The starting design is a minibinder of 82 residues, with two helices joined by a loop. It lies against a largely helical face of its target, the RNase III domain of ribonuclease 3 from Symbiobacterium thermophilum. All structures and outcomes here come from computation, not experiment.

Target sequence: RAWCAEALGYEFRDESLLLEALTHTTYANEHPRARANERLEFLGDSVLGMVIAAHLYERYPDLPEGELTKIRAAVVCEPSLAERARVLGIGRHMRFGRGEAVSGRDRDSTLSDAFEAVVGALYLDGG

Starting binder: SEQAEKAAEALARLIKELGKSAAAQIVTEAPELKQQFDKLGMDPERSDKIVKKIKEEAKEFADDIKDDAEKVLKALLKAKAQ

Here is the predicted structure of the unmutated complex.
Amino acid sequence: RAWCAEALGYEFRDESLLLEALTHTTYANEHPRARANERLEFLGDSVLGMVIAAHLYERYPDLPEGELTKIRAAVVCEPSLAERARVLGIGRHMRFGRGEAVSGRDRDSTLSDAFEAVVGALYLDGG
Amino acid sequence: SEQAEKAAEALARLIKELGKSAAAQIVTEAPELKQQFDKLGMDPERSDKIVKKIKEEAKEFADDIKDDAEKVLKALLKAKAQ
Repeated sequence: RAWCAEALGYEFRDESLLLEALTHTTYANEHPRARANERLEFLGDSVLGMVIAAHLYERYPDLPEGELTKIRAAVVCEPSLAERARVLGIGRHMRFGRGEAVSGRDRDSTLSDAFEAVVGALYLDGG
Repeated sequence: SEQAEKAAEALARLIKELGKSAAAQIVTEAPELKQQFDKLGMDPERSDKIVKKIKEEAKEFADDIKDDAEKVLKALLKAKAQ
């Protein structure tokens, strides 16, 4: 929790949003009251996509839709998201089920999902 | 509100770092990106111009994404808070 002020430069009003964003589905399966980050990931993906699409639309008016889609995909790709998650130390602060805790903290798909979930949590807590 | 502004700024910083990562990938993988543009039938001159701009202005690309992201997110979060 103190980590989010340092790494994100942001203090959550509703810390449960951050906790949910950092909750892997394996942990939620073992803890009935915990919610996995999947819905926040869904929201975060849309937030990133919309902001980047708006930028590309305005700055590259001559590009056809297919090319805008490819540039957006390059910006919001799993390797990039996972790398950002690693720099922020997201994996160390995630909650995992027992079997996943050893390997999941550094898996690209897991880190990518968590990064997007944190984006979703920031968006919700900001408004 | 102050919270909406802080959230937008934090999101924009995260998006700036994604832009830097994407620009670095484009710089190292520019031939593959151009090949994809060519496969889609994009005008070779136009695709070369876009790739060249991204290569030459990778830092500016990230800053532009951050600035646009911050603007959009401040507007959205401000409207949402009302």

The binder's first helix begins beside target Y10, then sets L11, L14, I15 and L18 against a hydrophobic surface that includes target L48, V51, F115 and L122. The second helix runs past target L63, R59, H55 and M50 to Y123. Salt bridges join binder E17 to target R84, and binder D64 and D68 to target R59. Each candidate carries one or more swaps in the binder and is compared with the current lead, initially this design.

## Candidate 1: F37I/L77M

Predicted binding after F37I/L77M is about the same. In the first helix, I37 loses the contact that phenylalanine made with target E67. In the second, M77 keeps target Y123 and also reaches G126. Both positions stay hydrophobic, and the effects may be small or may cancel. Neither swap is kept.

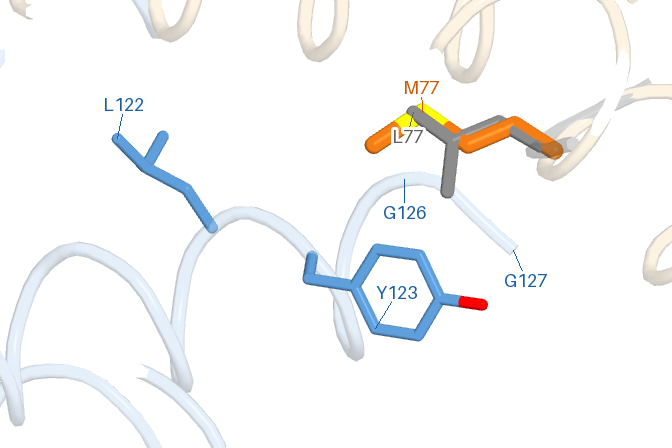
L77M near target Y123 and G126, with the old side chain in gray, the new one in orange and target residues in blue. Each close-up shows one of several predicted models, with close polar atoms joined by dashes; the discussion ignores those that don't recur across predictions.

## Candidate 2: A10W/A22E

A10W/A22E is predicted to bind far more weakly than the current lead, and no reliable bound arrangement emerges. Both alanines lie in the first helix, A10 against target Y10 and A22 against target V75. Tryptophan may be too bulky, or glutamate may put charge against a nonpolar surface; the pair cannot tell us which.

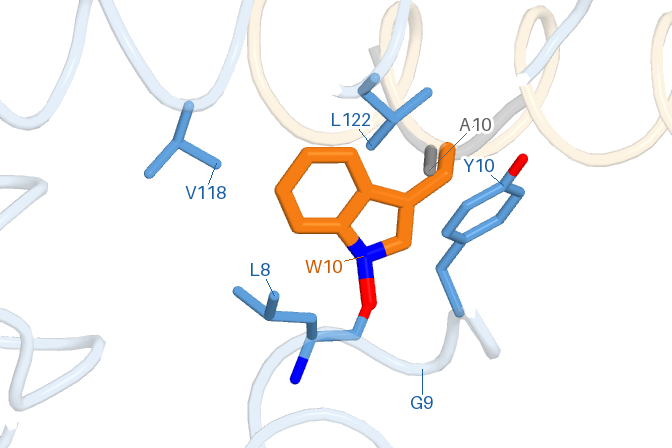
A10W with target L8, G9, Y10, V118 and L122.

## Candidate 3: T28R

With T28R in place, the modelled binder appears to match the current lead. Neither threonine nor arginine at this first-helix position makes a lasting contact with the target, so the added charge probably has nothing to act on. T28 stays.

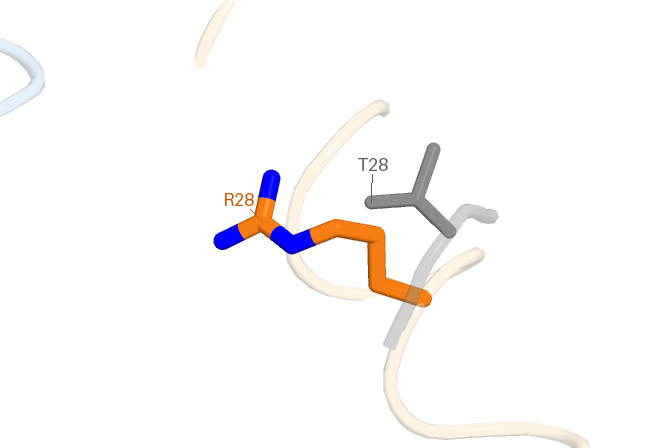
T28R, with no target residue near enough to draw.

## Candidate 4: D64E

With D64E, the binder is expected to bind about as tightly. Glutamate extends this second-helix side chain by one carbon and preserves the salt bridge to target R59. Either acid seems able to reach the flexible arginine, and the lead is unchanged.

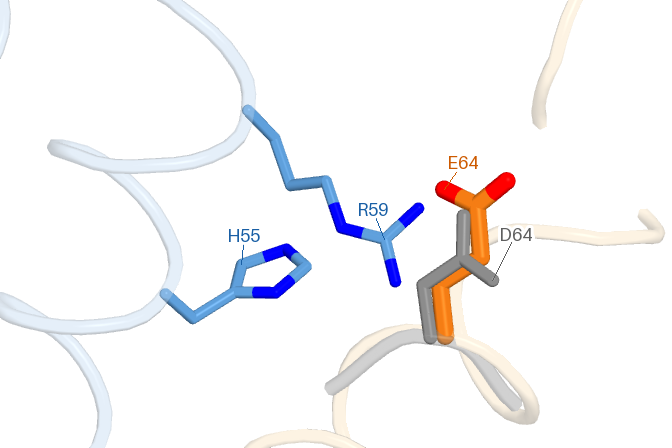
D64E beside target H55 and R59.

## Candidate 5: I50E/A69L

With I50E/A69L applied, predicted binding is greatly reduced, and the binder cannot be placed on the target with confidence. In the lead's second helix, I50 rests on target L63 and A69 grazes target V51. Replacing a hydrophobic contact with a charge could be costly, as could crowding a tight space with leucine, but the two effects are not separated.

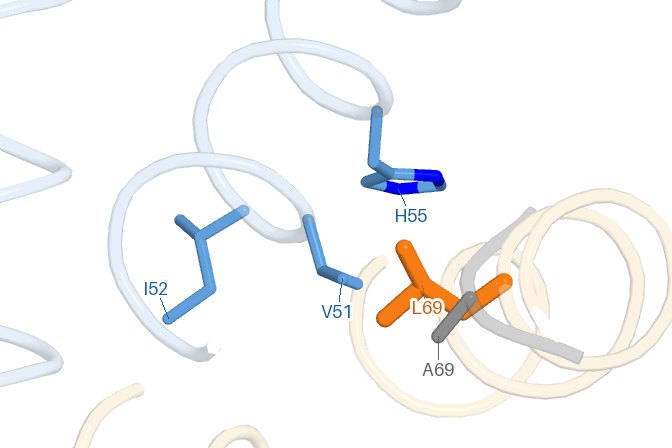
A69L among target V51, I52 and H55.

## Candidate 6: E57D

Binding after E57D is predicted to be stronger. In the second helix, E57 has no persistent partner, whereas the shorter aspartate brushes target R59 and Y60. Nearby, binder I54 gains target Y60, while binder L33 and F37 pick up target E67 and L63. Other contacts are lost, including binder L40 with target K70. The light touch of D57 hardly explains the gain, which may reflect a resettling of the interface. This becomes the current lead.

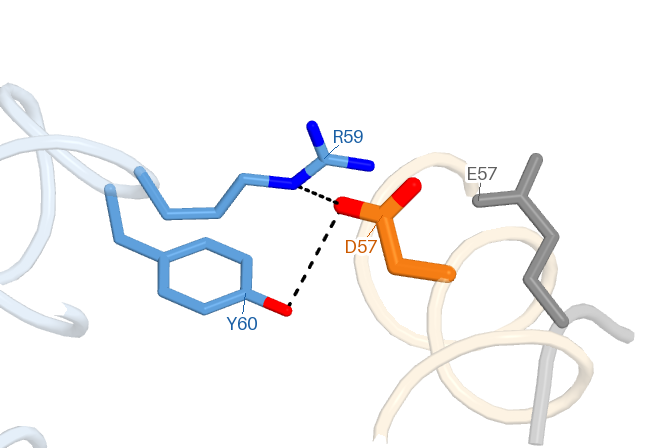
E57D next to target R59 and Y60.

## Candidate 7: L18F/D64E

L18F/D64E is computed to bind more strongly than the current lead. Residue 18, in the first helix, sits in a pocket formed by target S80, L81, R84 and F115, and the larger ring extends to target V75 and V76. E64 keeps the salt bridge to target R59 and adds contact with H55.

Since D64E alone was neutral in the starting design, better filling of the pocket is the likelier explanation, although L18F is not tested by itself. Both swaps are carried forward.

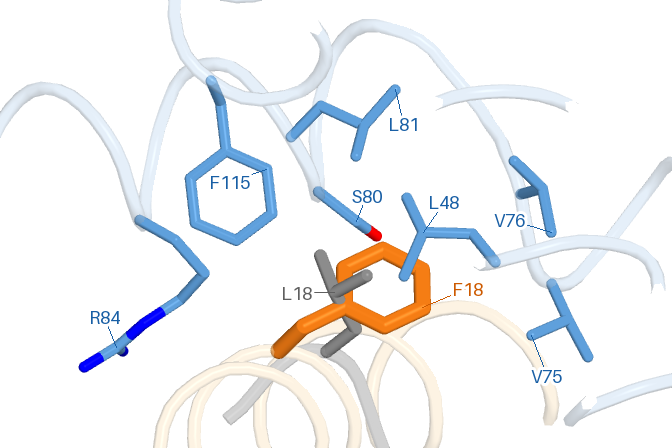
L18F surrounded by target L48, V75, V76, S80, L81, R84 and F115.

## Candidate 8: D68T

With D68T in place, the binder is predicted to outbind the current lead. In the second helix, D68 hydrogen-bonds to target H55 but lies near the like charge of target E58. Threonine gives up that bond and nestles against target V51, A54 and H55, while binder D57 settles against target R59. Removing the repulsion and adding a methyl group beside nonpolar residues plausibly outweighs the lost bond. D68T joins the lead.

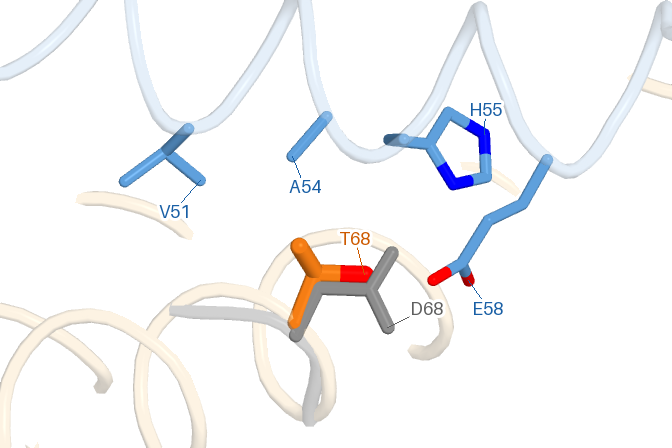
D68T with target V51, A54, H55 and E58.

## Candidate 9: S21N

With S21N, the binder is expected to bind much less tightly. In the first helix, S21 fits against target S80 and E83 and hydrogen-bonds to R84. Asparagine only skims all of them, and binder F18 loses contact with target F115. Its short amide side chain may fit poorly here and disturb the adjacent pocket. S21 stays.

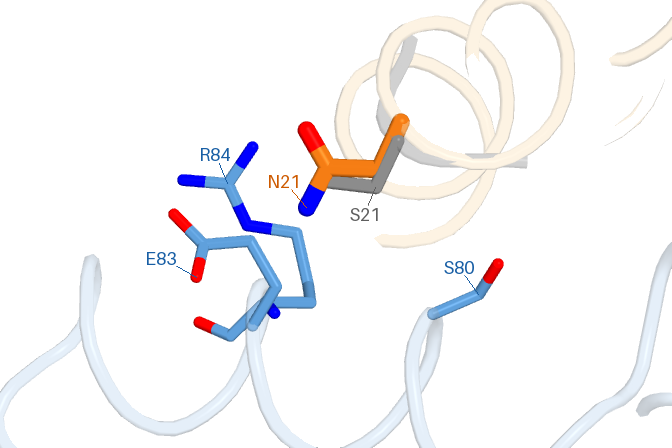
S21N facing target S80, E83 and R84.

## Candidate 10: L14I

With L14I applied, predicted binding is maintained. In the first helix, L14 touches target L8, L88, F115 and L122, while isoleucine, which branches closer to the backbone, retains only F115. The thinner contact carries no evident penalty, perhaps because the position remains hydrophobic. The lead keeps L14.

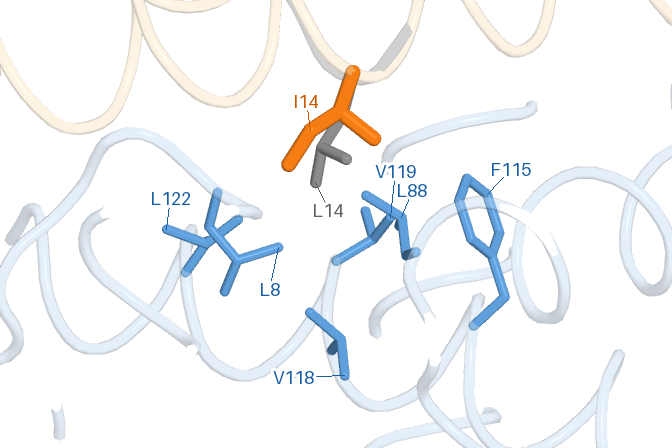
L14I near target L8, L88, F115 and L122.

## Candidate 11: S21Q

Modelled binding after S21Q is essentially the same. Glutamine lacks serine's hydrogen bond to target R84 but lies against target S80, E83 and R84. That bond therefore seems dispensable, and size alone cannot explain the asparagine result. The longer, more flexible chain may let the amide find room. The swap is not adopted.

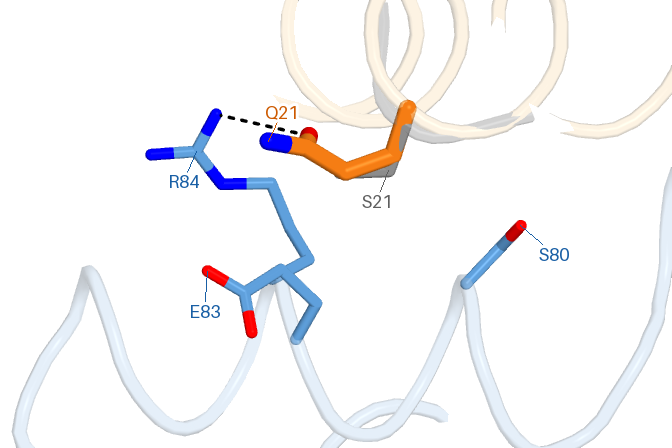
S21Q alongside target S80, E83 and R84.

## Candidate 12: S21D/I26V

S21D/I26V is predicted to bind more weakly than the current lead. D21 keeps target S80 and E83 and forms a salt bridge to R84, but binder E17 loses its own bridge to that arginine. Further along the first helix, V26 keeps target V75 and adds A74. Aspartate may merely displace an existing partner while bringing negative charge near target E83, though neither swap is isolated.

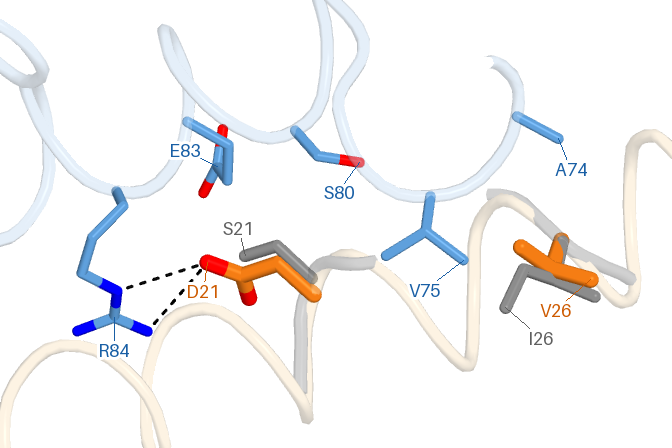
S21D/I26V with target A74, V75, S80, E83 and R84.

## Candidate 13: F37R

With F37R in place, the modelled binder falls far short of the current lead. F37 lies against target E67 and I71. Arginine might in principle pair with the glutamate, but it holds no stable contact, and binder E17, S21 and Q25 lose interactions too. Isoleucine also lost contact here in candidate 1, without a net penalty, so the trouble may be a charge in a hydrophobic position more than the missing ring.

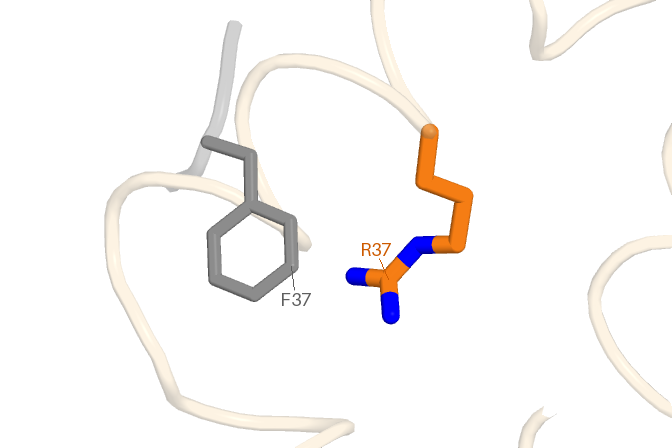
F37R, with the old binder overlaid on the new pose and no target residue near enough to draw.

## Candidate 14: E64R

With E64R, the binder is expected to bind just about as tightly. Arginine keeps contact with target H55 but replaces the salt bridge to target R59 with neighboring like charges. The contacts do not explain this tolerance, though they suggest that the bridge contributes little. E64 remains in the lead.

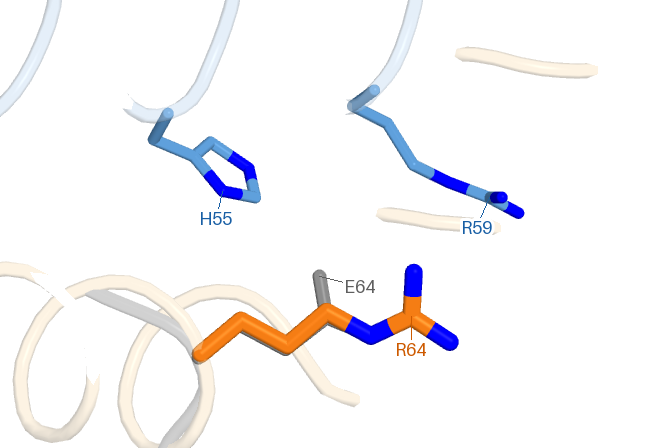
E64R near target H55 and R59.

## Candidate 15: I26V/L77F

With I26V/L77F applied, computed binding holds roughly steady. V26 again touches target A74 as well as V75, and F77 adds target G127 to Y123 and G126. Elsewhere, binder L14 loses target L122, and binder V72 takes over target V51 from L73. Contacts seem to be redistributed without benefit, and neither swap is kept. The result also hints that S21D was the liability in candidate 12.

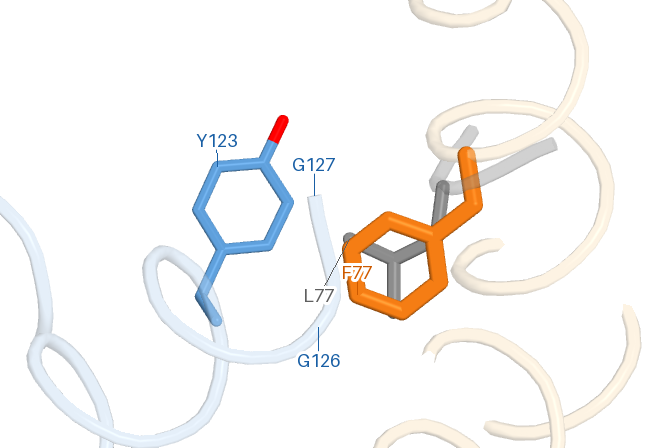
L77F beside target Y123, G126 and G127.

## Candidate 16: L33M

Predicted binding after L33M is much weaker. In the first helix, L33 sits against target K70 and I71. Methionine leaves both for target A74, while binder Q36 loses target K70 and binder F37 gains it. Both side chains are hydrophobic, so leucine's branched shape probably matters for seating this part of the helix.

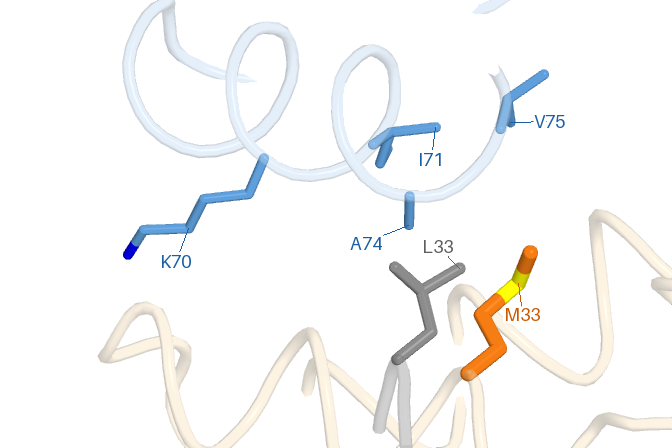
L33M among target K70, I71, A74 and V75.

## The resulting design

The best design overall is candidate 8, which carries L18F/E57D/D64E/D68T. It is predicted to bind far better than the start, with a confidently modelled interface.

Final binder: SEQAEKAAEALARLIKEFGKSAAAQIVTEAPELKQQFDKLGMDPERSDKIVKKIKEDAKEFADEIKDTAEKVLKALLKAKAQ

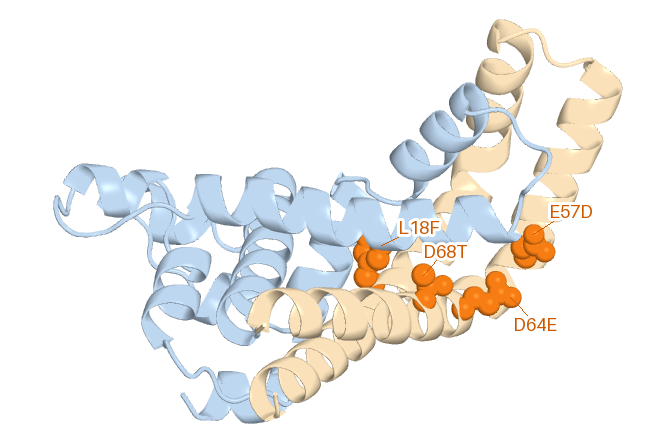
The final complex, with the target in pale blue, the binder in pale orange and the side chains that differ from the start as orange spheres.

## What this target wants

The predictions favor a hydrophobic first-helix face built from binder L11, L14, I15 and an aromatic F18 in the pocket by target V75, L81 and F115. They also favor leucine at binder 33 and a nonpolar residue at 37, near target I71. Binder 21 accepts serine or glutamine, beside the salt bridge from binder E17 to target R84.

On the second helix, they favor aspartate at binder 57, which in the final model bridges to target R59 and hydrogen-bonds to Y60, and a small neutral threonine at 68, against target V51, A54 and H55. Binder 64 tolerates either charge, and 77 appears to accept various hydrophobic side chains.

The predictions argue against asparagine and probably aspartate at binder 21, methionine at 33, arginine at 37, and an acid at 68 near target E58. They also disfavor A10W/A22E and I50E/A69L, tested only as pairs, so the cautious choice is to keep binder 10, 22 and 69 small and 50 hydrophobic.